Side-chain preferences of a nanobody directed at a DUF397 protein

A glutamate in a short turn between two strands is the most distinctive residue of the site examined here, a negative charge set among a valine, a glycine and a leucine. The site also takes in an alanine-rich helix and the loop that follows it. The target is a DUF397 domain-containing protein from Streptomycetaceae, possibly a single domain of it, and the binder is a nanobody. All structures are modelled, and all effects on binding are predicted from those models rather than measured.

Target sequence: MADETKMNTLKALLAADLSEARWTKSDFSGGSPNDCLEVTAVEGLGYVLRHSVLTEHRIPLTTSEYEAYVKGVQAGQPGLMPNL

Starting nanobody: DVQLVESGGGLVQPGGSLRLSCAASGFTSGIINWGWFRQAPGKEREFIGAINIRNDRVFYAVSVKGRFTISRDNSKNTLYLQMNSLRPEDTAVYYCAALAMDPENGKYRWYWGQGTLVTVSS

Residues are numbered sequentially along each chain, not by an antibody scheme. In the starting model, Ile32 and Asn33 of CDR1 lie against the target's Gly44 and Leu45, while Asn52 and Asn55 of CDR2 hydrogen-bond to the turn's glutamate, Glu43. CDR3 and several framework residues meet the helix, and the framework also contacts the loop around target Asp17. Each mutant is made from, and compared with, the best design at that point, called the working design.

Carrying F59I, the binder is predicted to bind better than the starting design. In CDR2, Phe59 rests against target Val42, whereas isoleucine settles against Ala16, just past the helix. A compact aliphatic side chain may fit between these parts of the target more easily than an aromatic ring. This mutant becomes the working design.

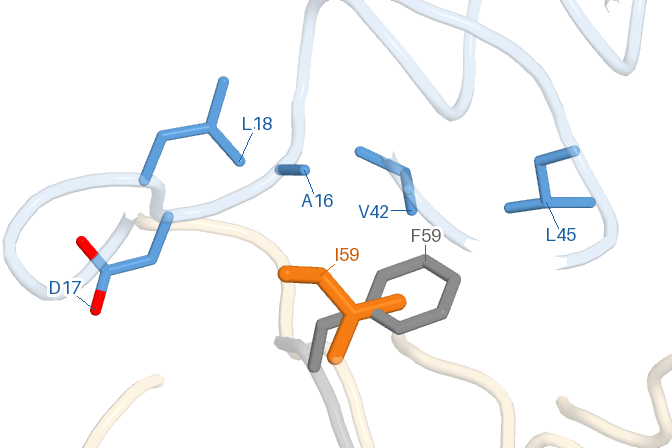
F59I, with the old side chain in gray, the new one in orange, and target Ala16, Asp17, Leu18, Val42 and Leu45 in blue. In every panel, a dashed line is a polar contact in that particular model; a bond that most other predictions lack is treated as absent in the text.

The predicted effect of I32T on affinity is severely detrimental. Ile32 covers target Gly44, whose lack of a side chain leaves the backbone open to close approach. With threonine, the binder can no longer be placed reliably on the target. The shorter, more polar residue probably makes a poor cover for the turn, and Ile32 is retained.

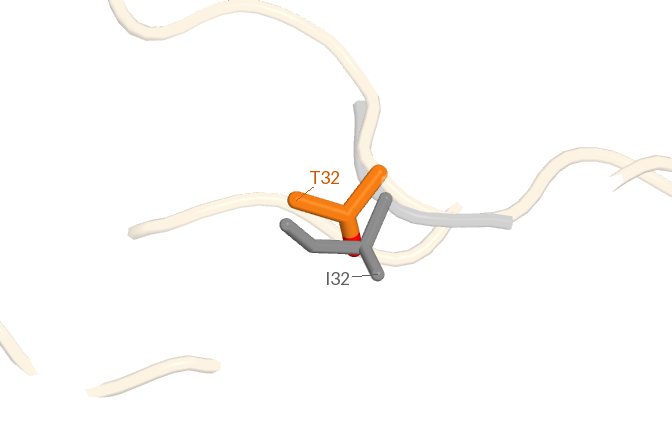
I32T, with the old binder laid onto the new pose and no target residue near enough to draw.

For I59M+W110T, binding is expected to be far weaker than the working design's. Ile59 contacts target Ala16, while Trp110 in CDR3 spans target Thr5 and Leu45, hydrogen-bonds to Thr9, and bonds through its backbone to Thr5. The mutant yields no trustworthy arrangement of the complex. Threonine cannot match the reach of an indole, which makes it the likelier cause, although methionine may contribute. Neither substitution is kept.

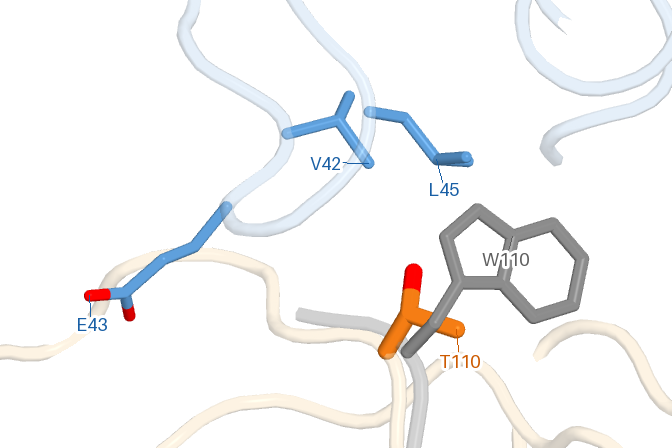
W110T, with the old binder superimposed on the new pose, beside target Val42, Glu43 and Leu45.

The computed outcome for I32W+L99K is a loss relative to the working design. Tryptophan still lies against target Gly44. In CDR3, Leu99 only grazes target Thr5, Gly44 and Leu45, and the lysine replacing it hydrogen-bonds to the Gly44 backbone. That bond may not repay the cost of taking a charged group out of water, or the tryptophan may be too bulky. The pair is set aside.

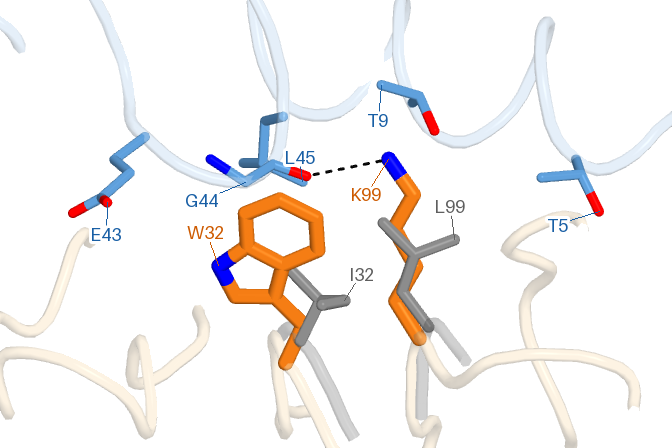
I32W+L99K, shown with target Thr5, Thr9, Glu43, Gly44 and Leu45.

With I32V+N33D, the binder is impaired in modelled binding. Valine, a carbon shorter than isoleucine, scarcely reaches target Gly44. Aspartate preserves the contacts of Asn33 with target Gly44 and Leu45 but brings a negative charge near Glu43. Looser packing and charge repulsion are both plausible causes, and the working design stands.

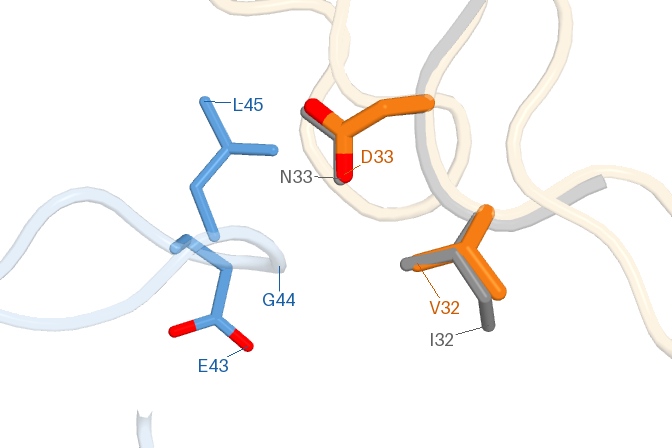
I32V+N33D beside target Glu43, Gly44 and Leu45.

The expected effect of Y108H+R109T on affinity is beneficial. In CDR3, position 108 only brushes target Thr5 with either side chain, and Thr109 makes less contact with Thr5 than Arg109 does. The salt bridge from framework Arg45 to target Glu4 also disappears. These contacts do not explain the improvement, but both substitutions are carried forward.

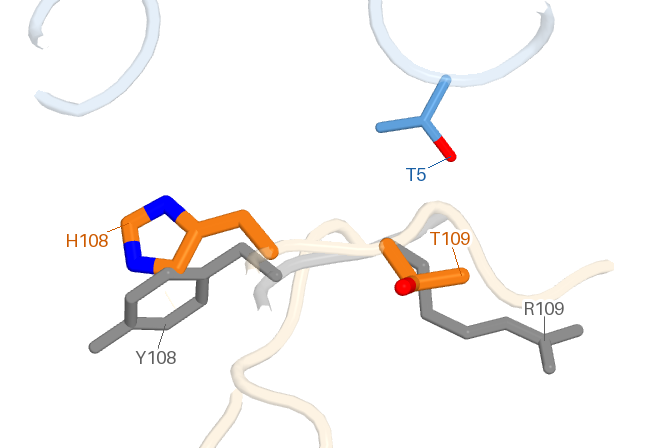
Y108H+R109T next to target Thr5.

For N55H+H108P, binding is predicted to be stronger than the working design's. Asn55 by this stage has only a marginal contact with target Glu43, whereas histidine lies against it, and the binder's Arg57 gains a salt bridge to the same glutamate. Pro108, like the histidine it replaces, stays at the fringe of target Thr5. Closer engagement of Glu43 could account for the gain, though proline might also stiffen CDR3. The mutant becomes the working design.

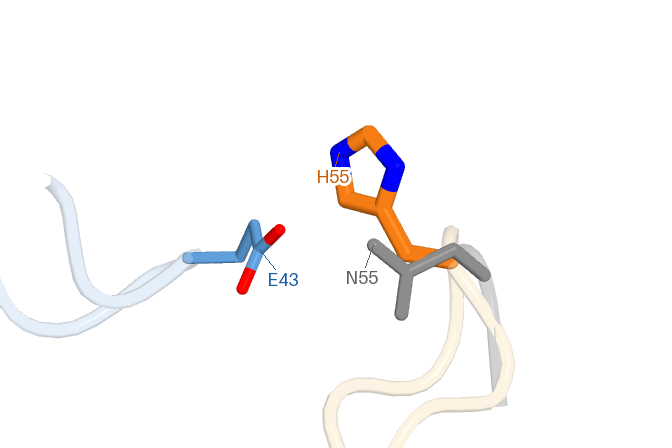
N55H beside target Glu43.

The predicted outcome for K107R is neither a gain nor a loss. Neither lysine nor arginine at this CDR3 position makes a lasting contact with the target, and the exchange preserves the positive charge. The working design keeps Lys107.

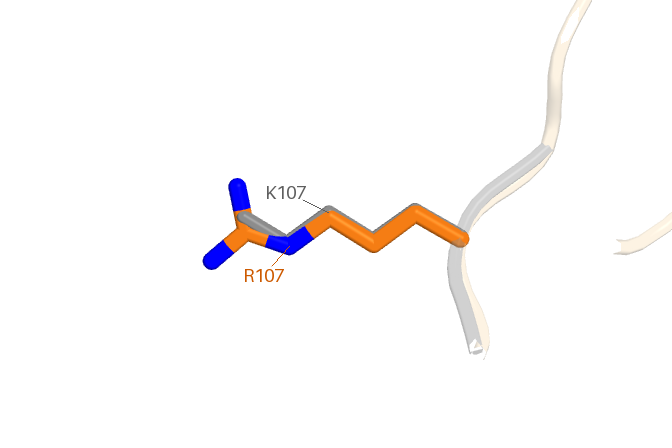
K107R, with no target residue close enough to appear.

Carrying R57D+I59F, the binder is greatly impaired in predicted binding. Aspartate gives up the salt bridge of Arg57 to target Glu43, and phenylalanine exchanges target Ala16 for Val42 and Leu45. The binder shifts, so that its Asn33 leaves Gly44 and its Lys65 loses a hydrogen bond to target Ser19. Reversing a charge near the glutamate probably compounds the return of a ring already disfavored at position 59. Neither substitution is kept.

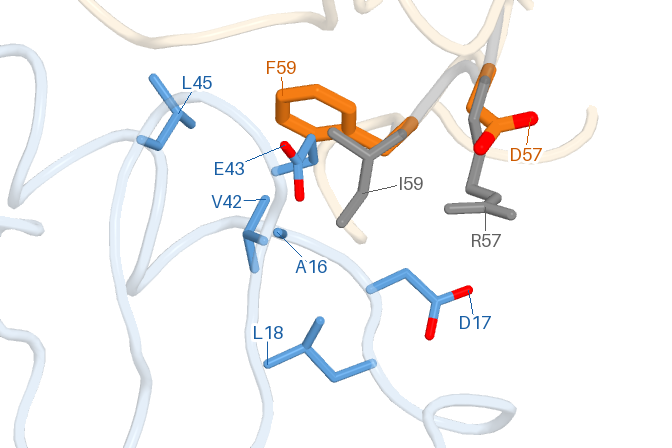
R57D+I59F among target Ala16, Asp17, Leu18, Val42, Glu43 and Leu45.

The computed effect of W110R on affinity is strongly detrimental. Tryptophan links Thr5 and Thr9 on the target helix to Leu45 on the strand, and with arginine no dependable binding mode emerges. Arginine is long and can donate hydrogen bonds, so the result suggests that this spot calls for the broad, uncharged surface of the indole. Trp110 remains.

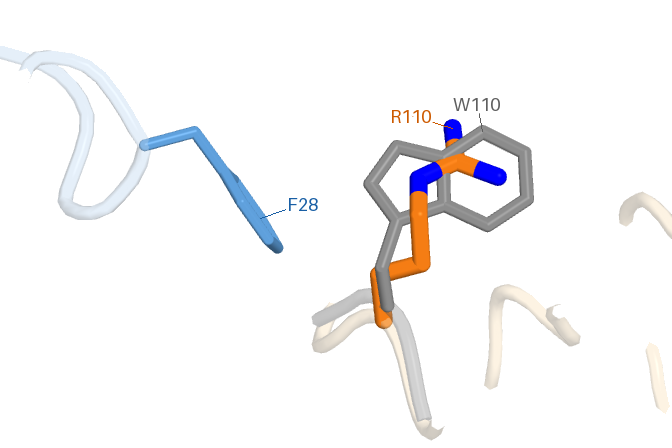
W110R, with the old binder overlaid on the new pose and target Phe28 drawn.

For H55R+R57N, binding is expected to be on par with the working design's. Asn57 loses hold of target Glu43, but Arg55 both lies against the glutamate and forms a salt bridge to it, and the binder's Arg54 pairs with it as well. The positive charge can apparently come from different positions in CDR2. The working design is unchanged.

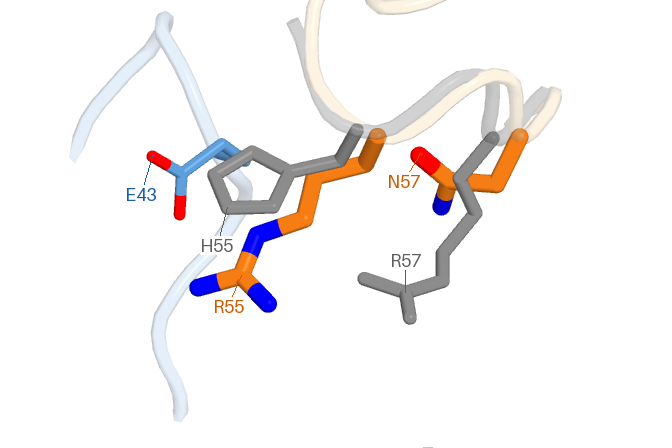
H55R+R57N around target Glu43.

The modelled outcome for T109R+W110Y is a loss. Position 109 remains in glancing contact with target Thr5. Tyrosine keeps the backbone hydrogen bond and the packing at Thr5 and reaches target Asn8, but it lacks tryptophan's contacts with Thr9 and Leu45. The binder's Asn33 also leaves Leu45, and its Asn52 loses a hydrogen bond to the Glu43 backbone. The smaller ring seems unable to span helix and strand, although Arg109 may share responsibility. The pair is not retained.

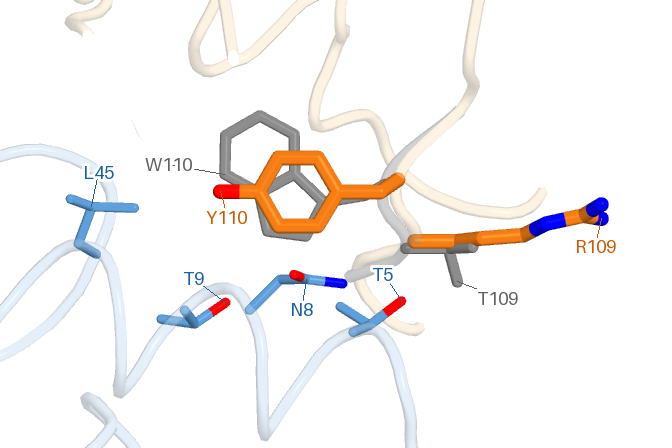
T109R+W110Y with target Thr5, Asn8, Thr9 and Leu45.

With I59V, the binder is essentially unchanged in predicted binding. Valine maintains the contact with target Ala16 and also meets Val42. This fits the inference that a compact, branched side chain suits the position. Ile59 stays in the working design.

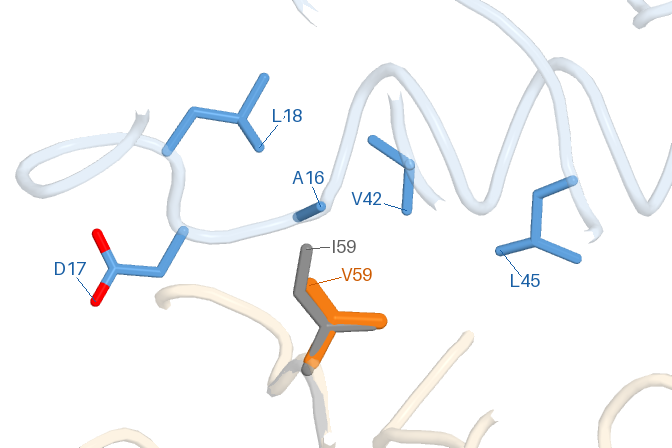
I59V among target Ala16, Asp17, Leu18, Val42 and Leu45.

The predicted effect of N52I+T109Y on affinity is detrimental. Isoleucine still touches target Glu43 but cannot reproduce the hydrogen bond from Asn52 to its backbone, while Tyr109 merely skims target Ala2 and Thr5. The binder's contacts rearrange: Arg54 replaces Arg57 in the salt bridge to Glu43, His55 trades packing for a hydrogen bond there, and Leu99 replaces Ile32 against Gly44. The lost backbone bond is a plausible cause, though it is not isolated, and the mutant is set aside.

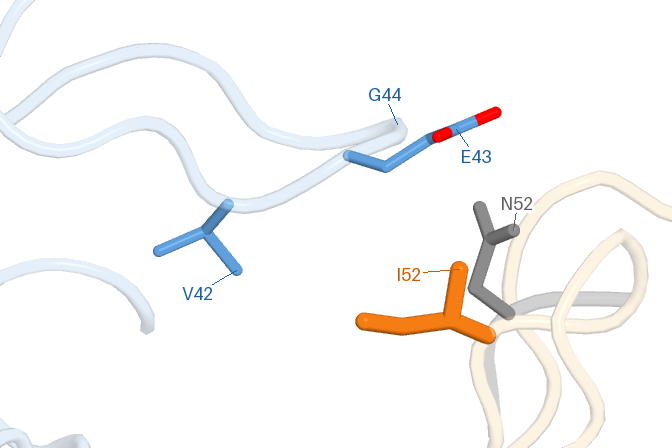
N52I beside target Val42, Glu43 and Gly44.

For N52R+T109V, binding is expected to be weaker than the working design's. Arginine lies along target Glu43 and Gly44 without the backbone hydrogen bond of Asn52, and valine is as peripheral to target Thr5 as threonine. The binder's His55 gains a hydrogen bond to Glu43, but its Asn33 loses one to that residue's backbone. Extra positive charge seems not to compensate for a looser hold on the turn, although a cost from Val109 cannot be excluded. Neither substitution is kept.

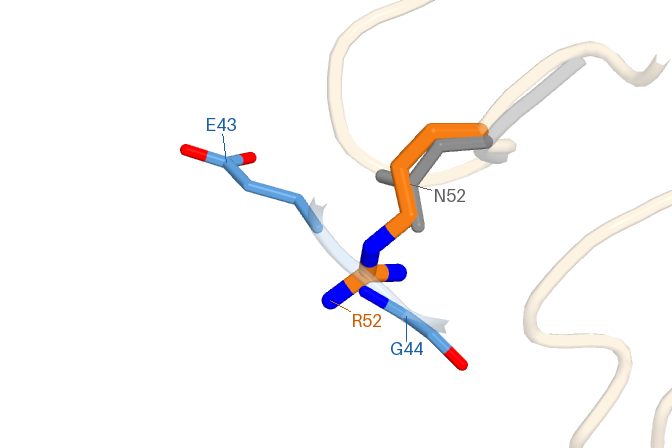
N52R next to target Glu43 and Gly44.

The computed outcome for R57K+L99H is a loss in binding. Lysine retains the charge of Arg57 but not its salt bridge to target Glu43, perhaps because its reach is shorter. Histidine engages more closely than Leu99, hydrogen-bonding to the target's Gly44 backbone and resting on Leu45, yet the binder's Trp110 loses its backbone bond to Thr5. Either the missing salt bridge or crowding near the tryptophan could be responsible, and the working design stands.

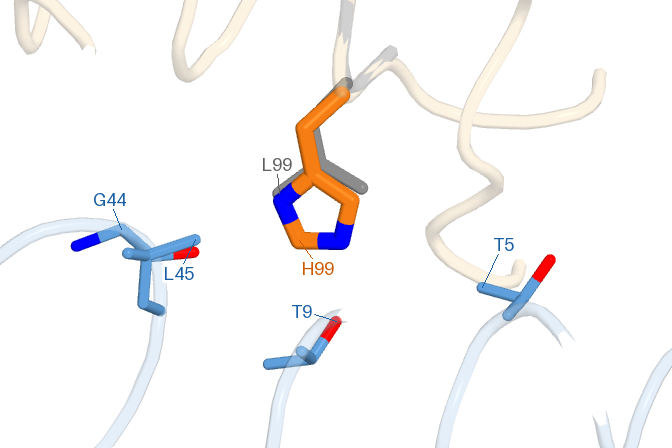
L99H with target Thr5, Thr9, Gly44 and Leu45.

The best design of the series is therefore the one reached with N55H+H108P. It differs from the start by N55H+F59I+Y108P+R109T, is predicted to bind far better, and has a confidently modelled interface.

Final nanobody: DVQLVESGGGLVQPGGSLRLSCAASGFTSGIINWGWFRQAPGKEREFIGAINIRHDRVIYAVSVKGRFTISRDNSKNTLYLQMNSLRPEDTAVYYCAALAMDPENGKPTWYWGQGTLVTVSS

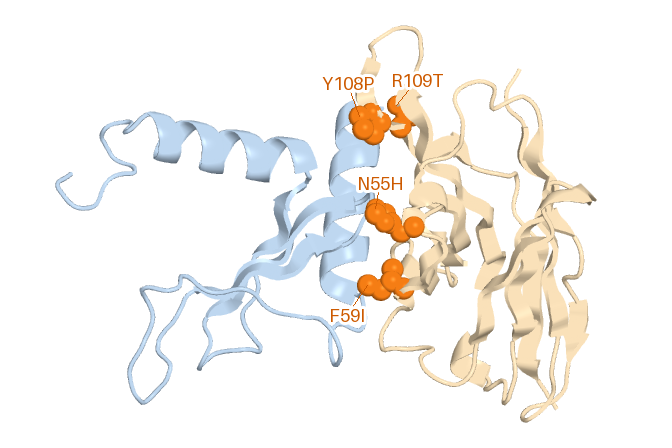
The whole final complex, with the target in pale blue, the binder in pale orange, and the side chains that differ from the start as orange spheres.

Against this target, the predictions favor a binder that holds the helix and the turn together. The framework supplies a base that no substitution tests: Phe37 and Trp112 meet target Asn8, Glu44 pairs with Lys11, and Phe47 covers Ala12 and Ala15. The backbones of its Tyr60 and Val62 bond to those of target Asp17 and Ala15, and its Lys65 engages Asp17 and Ser19.

Within the binder's loops, the predictions favor tryptophan at 110 to span target Thr5, Thr9 and Leu45, isoleucine at 32 over Gly44, and isoleucine or valine at 59 against Ala16. Target Glu43 appears best served by asparagines at 33 and 52 bonding to its backbone, together with a CDR2 arginine for its charge. Binder positions 107 to 109 offer little direct contact, although changes at 108 and 109 accompany predicted gains. The clearest choices to avoid are arginine at 110, threonine at 32 and phenylalanine at 59. Paired substitutions argue, less directly, against smaller residues at 110, acidic residues near Glu43, replacement of Asn52, and lysine or histidine at 99, even where these add a hydrogen bond.